# A minibinder against a bacterial nucleoside deaminase

The starting design was an 88-residue helical minibinder that met its target, a bacterial nucleoside deaminase, through its second and third helices and the loop between them. All structures and binding effects described here were computed, not measured, and may be mistaken.

Target sequence: MSLPFGWQELIPGCCPETDEQKMQFVLQLAEWNVRQQTGGPFAAAVFDRTGGELIAIGVNRVVPHSCSLAHAEAVAIALAQQSLRQYDLSSDPRRSFELVASGQPCVQCFGVLWWSGITRLVIGARATDIESLTGFCEGPLPERWTERLAHRDPLPPVEVMQDVCRDDARRILRSYTDSGGTNYSPGLTTQAPAEKQQD

Starting binder: NRFLDRVIDLIREKAKHLFSEEFAEALEDFRNMSEHLIDQKNYKNLKRYFKNFIEMFKKFFKDTEDKELIKEIIDEMKELHDEFMKEQ

Predicted complex (target, then binder):
Amino acid sequence: MSLPFGWQELIPGCCPETDEQKMQFVLQLAEWNVRQQTGGPFAAAVFDRTGGELIAIGVNRVVPHSCSLAHAEAVAIALAQQSLRQYDLSSDPRRSFELVASGQPCVQCFGVLWWSGITRLVIGARATDIESLTGFCEGPLPERWTERLAHRDPLPPVEVMQDVCRDDARRILRSYTDSGGTNYSPGLTTQAPAEKQQD
Amino acid sequence: NRFLDRVIDLIREKAKHLFSEEFAEALEDFRNMSEHLIDQKNYKNLKRYFKNFIEMFKKFFKDTEDKELIKEIIDEMKELHDEFMKEQ
Repeated sequence: MSLPFGWQELIPGCCPETDEQKMQFVLQLAEWNVRQQTGGPFAAAVFDRTGGELIAIGVNRVVPHSCSLAHAEAVAIALAQQSLRQYDLSSDPRRSFELVASGQPCVQCFGVLWWSGITRLVIGARATDIESLTGFCEGPLPERWTERLAHRDPLPPVEVMQDVCRDDARRILRSYTDSGGTNYSPGLTTQAPAEKQQD
Repeated sequence: NRFLDRVIDLIREKAKHLFSEEFAEALEDFRNMSEHLIDQKNYKNLKRYFKNFIEMFKKFFKDTEDKELIKEIIDEMKELHDEFMKEQ
């Protein structure tokens, strides 16, 4: 999986320290992906929880990579694991890693997160924001999905923080729709255009 | 798509000797995204995306010794794009 040309110009000059600073960086990536039209309005990053070192980023790449797996969270986690040469990000007890995502993970990325070794998830927009502002559906997740991450016995918990910079995250989602961004959900491209119309 | 085939062939024929792996990936992205926008008849965003691609193309080759070649390729791409857009 590869990232769009020029993303490195967005890397902050110093390590972000707070959830809000990390989310602001992620939202800049999402907004940039929308402006450049290099994918959908979603971004994520993996940070070392000690000191805020940026390990990897992801943006939505489904259309340009012809790959339904290329969600922002999945791209970020895959690149982080490959960079560290560790499929389990919890394997070194001296380090822990968090995923900062512009929006709530969909059903696919919930599963990717589940097996990643990430110990903390931070999100901006909720699934209801994503659906109402863009029409993208997150798929089936259990009720109380955050509690399911927090209580995964025998697996270690994943802490969840919601609503970090949520207003800004919502603004970026709205900008994608307002700029005519496409709904690239699988299954829509096989429908006959005339039969899609409703009164 | 005849327009996209012509643009891709133009770039490969004239600039393949300058390609990095990163540019080759960016060119594949351009094909895939442009095909999607054309299939969706989203010509407003195709026009915007093409402008973004031209700016990216300039950045990839800003330090090249072949500046005249790069300008020629850009002008030809714009001509092909304008021709395609008139048909829509």

On binder helix 2, D29 formed a salt bridge with target R61, N32 hydrogen-bonded to target S66 and the P64 backbone, M33 lay against target V63 and P64, and H36 and Q40 met target T182. Binder N42 and N45 bonded to the target backbone around G180, while R48, Y49 and N52 on helix 3 gathered around target Q37. Binder E22, M56 and F60 enclosed target F5.

Each design changed the parent sequence, meaning the best binder found up to that point.

## Around target R61, G180 and F5

The first design changed E to D at position 22, D to N at position 29 and N to K at position 45. Judged against the parent sequence, its predicted hold on the target was far looser. No reliable pose emerged. The changes shortened a side chain resting on target F5, removed the charge paired with target R61, and replaced an amide that bonded to the target backbone at S179 and G180. Their separate effects could not be told apart.

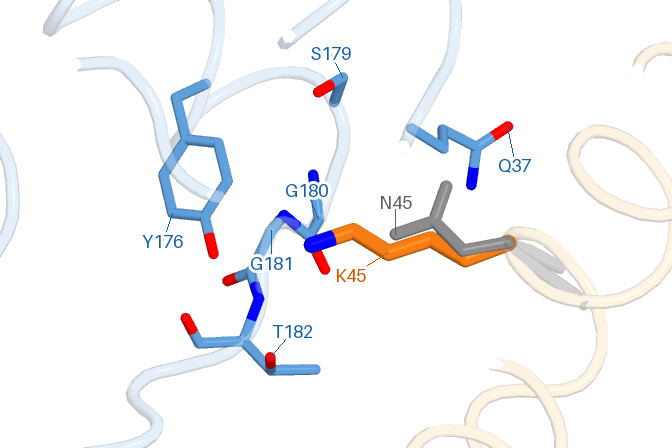
N to K at position 45, laid onto the earlier design's pose near target Q37, S179 and G180, with the old side chain gray, the new one orange and target residues blue. Here and below, any dashes link polar atoms that lie close in one sampled model; the discussion ignores those that don't recur across predictions.

The binder with E to D at position 22 and F to W at position 60 was predicted to roughly match the parent sequence. The shorter D22 lost touch with target F5, while W60 packed against that ring as F60 had. The pocket seemed to have room for a larger aromatic group, but the changes were not kept.

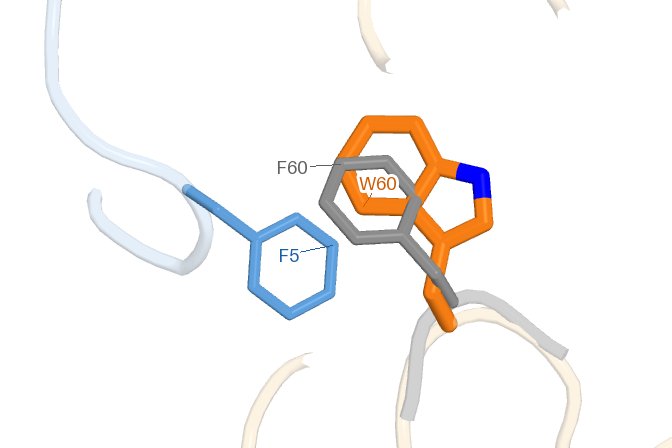
F to W at position 60, beside target F5.

## Helix 2 and the adjoining loop

Per the model, M to L at position 33 probably impaired recognition of the target. Leucine kept methionine's contacts with target V63 and P64 and added T38, but binder N52 lost its hydrogen bond to target Q37. A branched side chain may have fitted this spot less comfortably than flexible methionine.

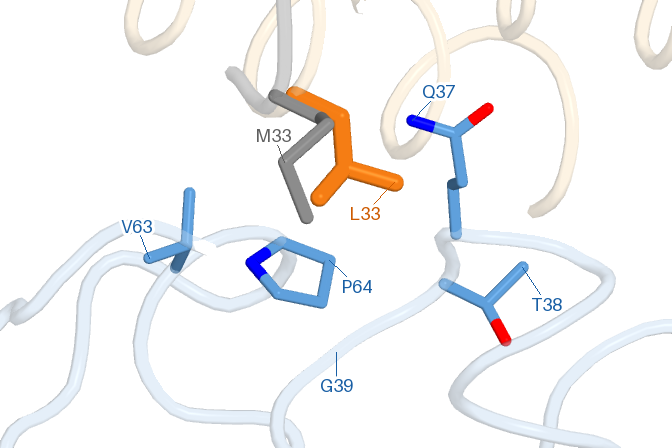
M to L at position 33, among target T38, V63 and P64.

When the binder carried N to F at position 42, its predicted affinity fell sharply. The complex could no longer be modelled with confidence. N42, in the binder's loop, had bonded to the backbone of target G180, and a phenyl ring offers bulk with no equivalent hydrogen-bonding group.

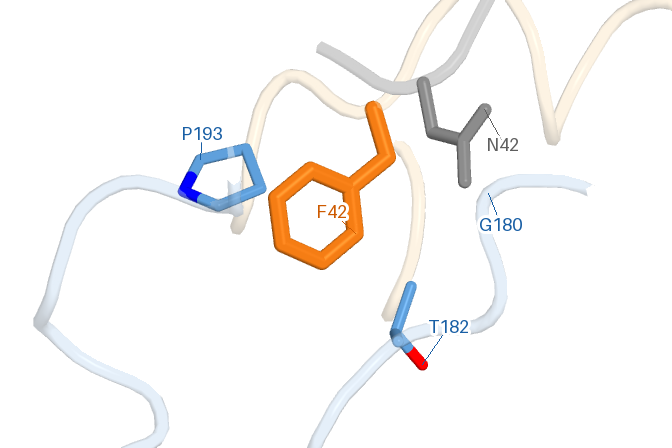
N to F at position 42, near target G180 and T182.

With E to D at position 28 and M to L at position 33, the computed hold was looser than the parent sequence's. E28 had only grazed target P64, and D28 made no lasting contact. L33 again reached target T38, and binder N52 again lost its bond to target Q37, so the leucine was probably responsible.

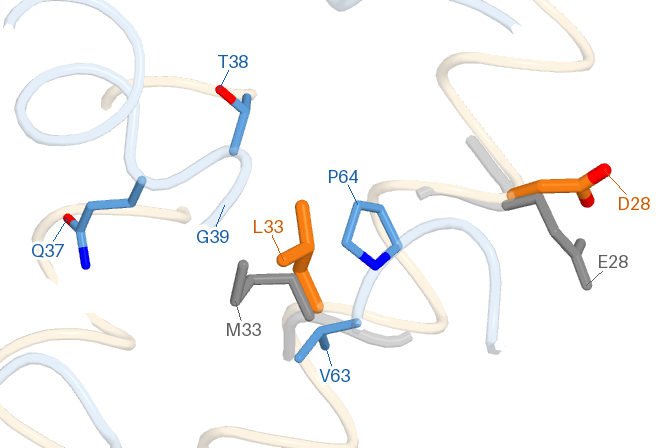
M to L at position 33 and E to D at position 28, with target T38, V63 and P64.

The binder with E to Q at position 25 was predicted to outbind the parent sequence. The glutamate had hydrogen-bonded to target S2, whereas the glutamine only brushed S2 and H65. The contacts did not explain the gain, though an uncharged polar group may have suited this edge better. This design became the parent sequence.

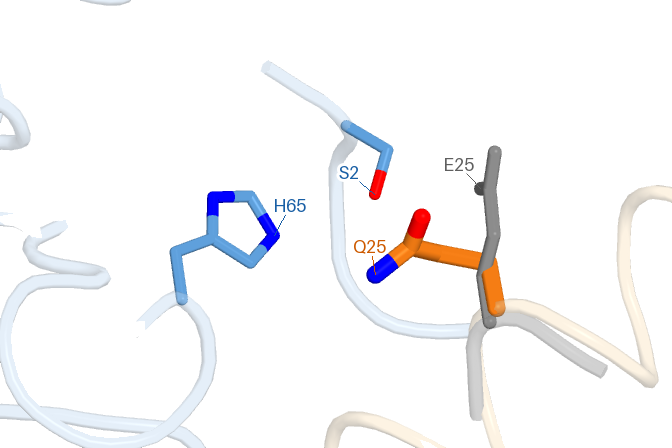
E to Q at position 25, near target S2 and H65.

## Helix 4

According to the model, E to Q at position 87 probably left recognition intact. Neither residue made steady contact with the target from this end of the binder, so the charge there seemed unimportant. The change was not kept.

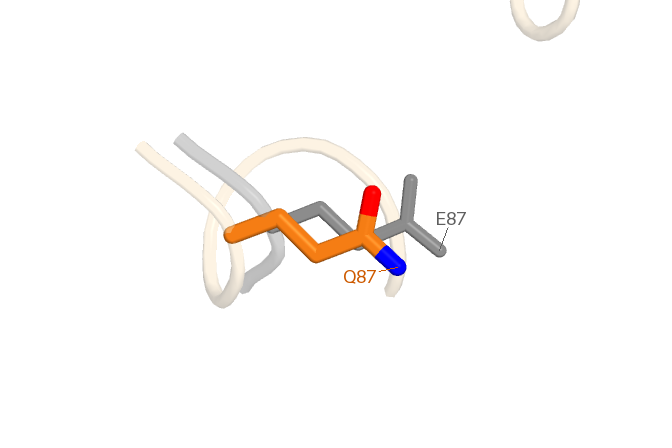
E to Q at position 87, with no target residue close enough to be drawn.

## Target R61 and the T182 loop

Changing D to Q at position 29 lowered the expected affinity greatly. Glutamine still lay against target P64 and also touched H65, but the salt bridge to target R61 became a neutral hydrogen bond. As this was the only change, it suggested that the arginine needed a short, negatively charged partner.

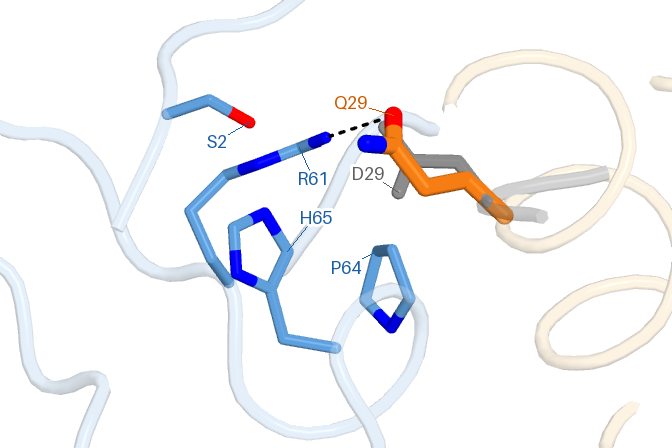
D to Q at position 29, facing target R61, P64 and H65.

With H to F at position 36 and Y to R at position 49, the modelled grip was firmer than the parent sequence's. F36 gave up histidine's hydrogen bond to target T182 but packed against V63, T182 and now Y184, a patch that plausibly suited a nonpolar ring. R49 bonded to the backbone of target Q36 and Q37, whereas Y49 had bonded to Q37 through its own backbone.

Nearby, binder Q40 gained a bond to the target T189 backbone, while N45 and N52 lost bonds to target Q37. Neither change could be credited alone, and both were carried forward.

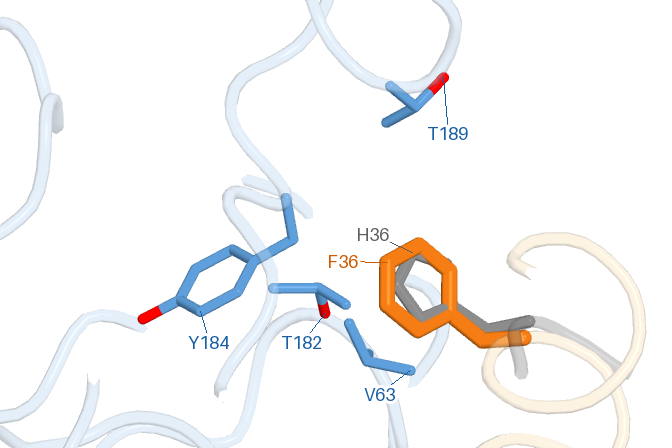
H to F at position 36, among target V63, T182 and Y184.

## Helix 3 against target Q37 and F5

The binder with R to M at position 49 and F to L at position 60 was predicted to underperform the parent sequence by a wide margin. M49 still lay against target Q37 but made none of arginine's bonds to the target backbone. L60 kept the contact with target F5, so position 49 was the likelier cause.

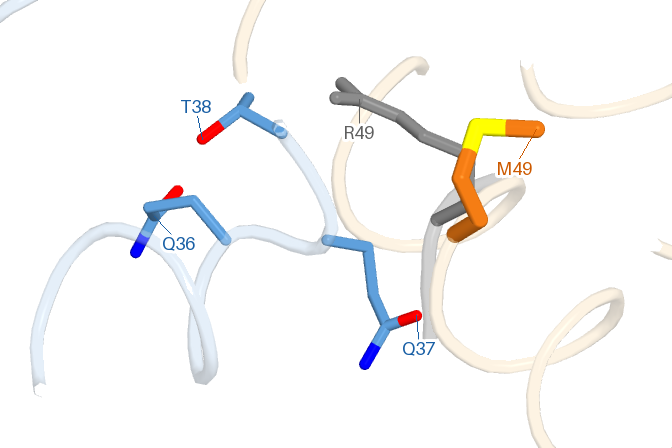
R to M at position 49, beside target Q36 and Q37.

In the model, F to H at position 60 probably left recognition about as it was. The more polar histidine only skimmed target F5, suggesting that close packing from this position was dispensable. The parent sequence stayed the same.

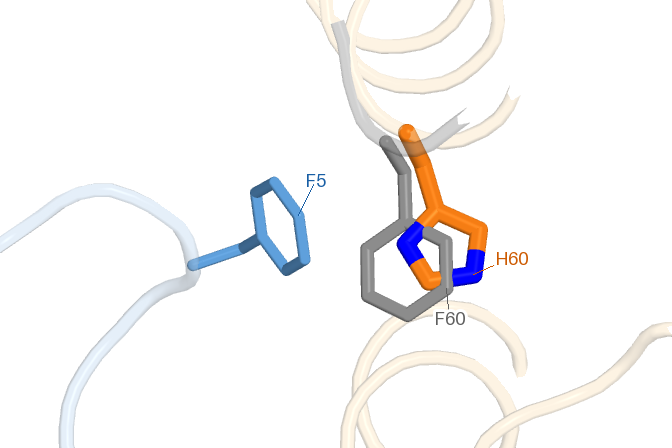
F to H at position 60, beside target F5.

When the binder carried R to Q at position 48, R to Y at position 49 and F to M at position 60, its predicted affinity rose. Q48 settled against target Q37, which R48 had only grazed in the parent sequence, and M60 kept the contact with target F5. The restored Y49 traded arginine's bonds to the target backbone for a bond from its own backbone to Q37.

Binder N45 and N52 also regained their bonds to target Q37, and M33 returned to target P64. The rebuilt network may have explained the gain, although no change was isolated. All three were kept.

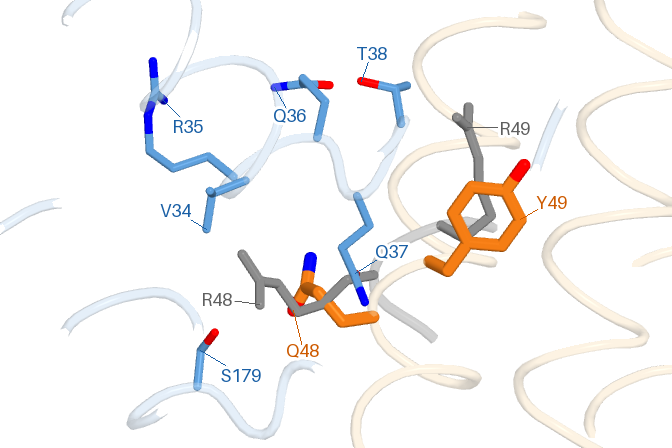
R to Y at position 49 and R to Q at position 48, around target Q36 and Q37.

## The binder loop and its polar neighbours

With N to L at position 42 and M to K at position 60, the predicted hold was much looser than the parent sequence's. L42 still touched target T182 but could not make asparagine's bond to the G180 backbone, and binder N45, Y49 and N52 all lost bonds to target Q37. K60 still packed against target F5. The earlier result with phenylalanine pointed to position 42, though the lysine may have contributed.

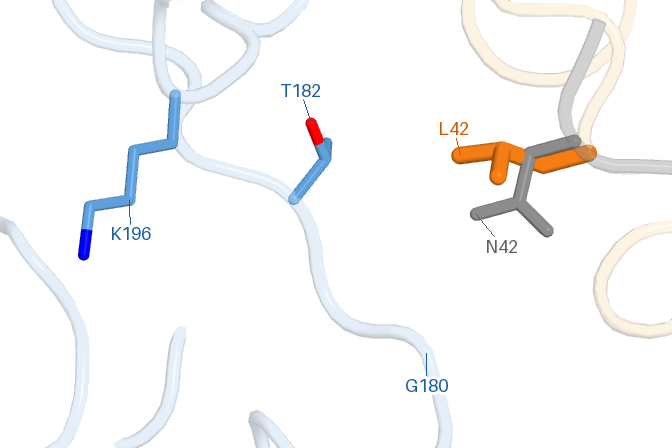
N to L at position 42, near target G180 and T182.

The binder with N to T at position 42, Q to H at position 48 and N to R at position 52 was computed to fall far short of the parent sequence. T42 lost contact with target G180 and T182, while H48 stayed against target Q37. The long R52 only brushed target R35, Q36 and Q37, to which N52 had been hydrogen-bonded. Binder N45 also lost bonds to target Q37 and S179. Losing either compact amide could have been costly.

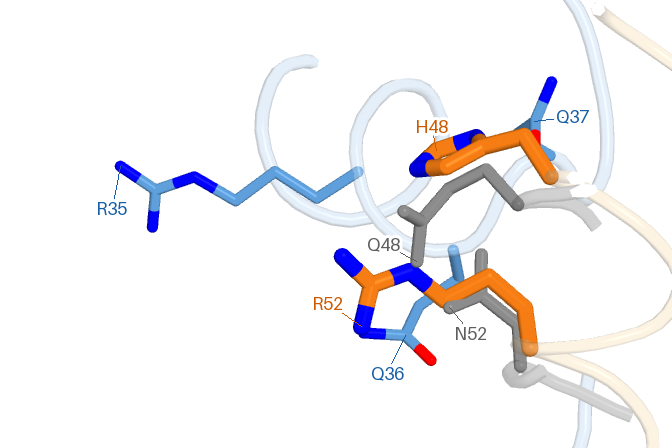
N to R at position 52 and Q to H at position 48, beside target R35, Q36 and Q37.

## The rim near target S2 and T189

Per the model, Q to L at position 25 probably weakened recognition. Leucine still grazed target S2 but no longer H65. Such light contacts explained little, but glutamine's advantage over both glutamate and leucine suggested a preference for a side chain that was polar yet neutral.

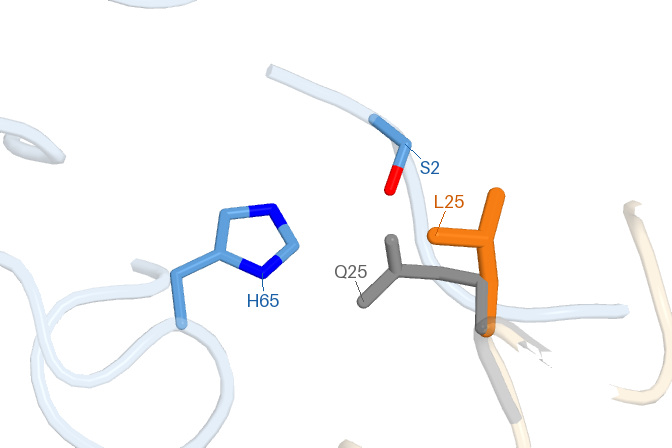
Q to L at position 25, near target S2 and H65.

Changing E to D at position 22 and Q to L at position 40 reduced the expected affinity steeply. D22 again let go of target F5, and L40 kept the packing against target T182 but lost the bond to the T189 backbone. D22 had been tolerated alongside W60, which made position 40 the stronger suspect.

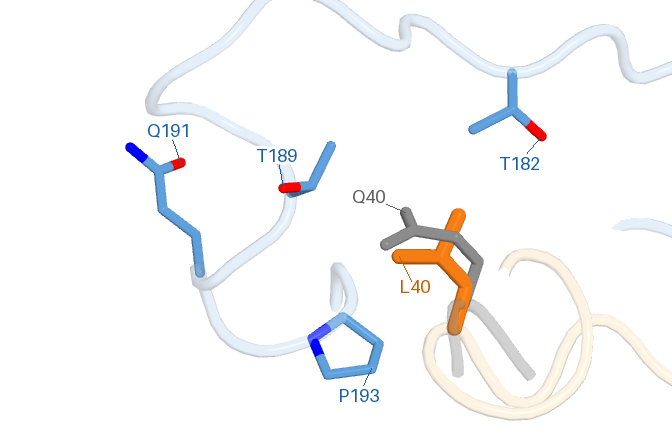
Q to L at position 40, near target T182 and T189.

## Between target Q37 and G180

With L to I at position 4 and N to Q at position 45, the modelled hold was firmer than the parent sequence's. Position 4, on binder helix 1, had no steady target contact either way. Q45 kept both the bond from its own backbone to target Q37 and the bond to the S179 backbone. Its longer side chain added a bond to Q37 and packed against target G180 instead of bonding to it. That extra reach was the likelier source of the gain, and both changes were kept.

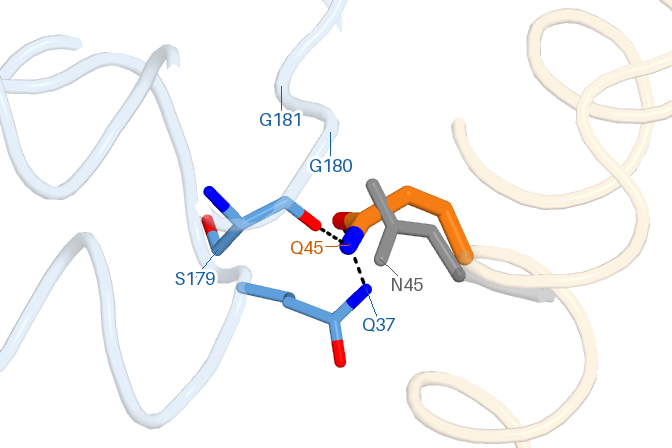
N to Q at position 45, between target Q37, S179 and G180.

The binder with N to D at position 32 and Q to L at position 45 was predicted to bind far more weakly than the parent sequence. D32 kept the bond to target S66 but lost the one to the P64 backbone, presumably because aspartate cannot donate a hydrogen bond as asparagine does. L45 lay against target Q37 but lost the side-chain bonds to Q37 and S179. A new salt bridge from binder K59 to target E9 did not make up for these losses.

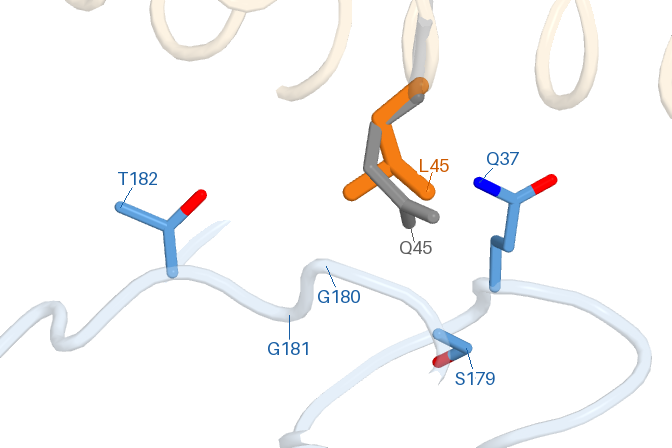
Q to L at position 45, near target Q37, S179 and G180.

## What this target wants from a binder

The best design differed from the start by L to I at position 4, E to Q at 25, H to F at 36, N to Q at 45, R to Q at 48 and F to M at 60. Its predicted binding was far better, and its interface was modelled with confidence.

Final binder: NRFIDRVIDLIREKAKHLFSEEFAQALEDFRNMSEFLIDQKNYKQLKQYFKNFIEMFKKMFKDTEDKELIKEIIDEMKELHDEFMKEQ

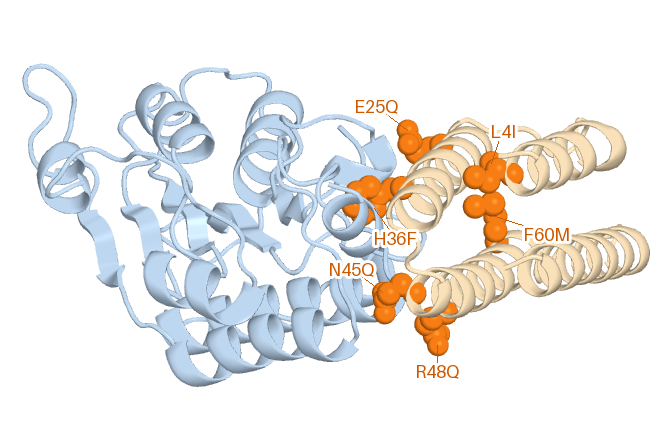
The whole final complex, with the target pale blue, the binder pale orange and the side chains that differ from the start as orange spheres.

The predictions favored an acid at binder position 29 opposite target R61, and amides that could reach the target's exposed backbone: N32 at P64, Q40 at T189, N42 at G180, Q45 at S179 and N52 at R35 and Q36. They also favored binder Q48 and Y49 around target Q37, methionine at 33 against target V63 and P64, phenylalanine at 36 beside target Y184, and glutamine at 25 on the rim. The evidence for positions 25, 29, 33 and 42 came from single changes, while the rest came from combinations.

Binder position 60 appeared to accept several side chains against target F5. The changes to avoid, on these predictions, were removing the charge at 29, placing leucine at 25 or 33, and replacing the backbone-binding amides, especially with nonpolar side chains that kept the packing but lost the hydrogen bonds.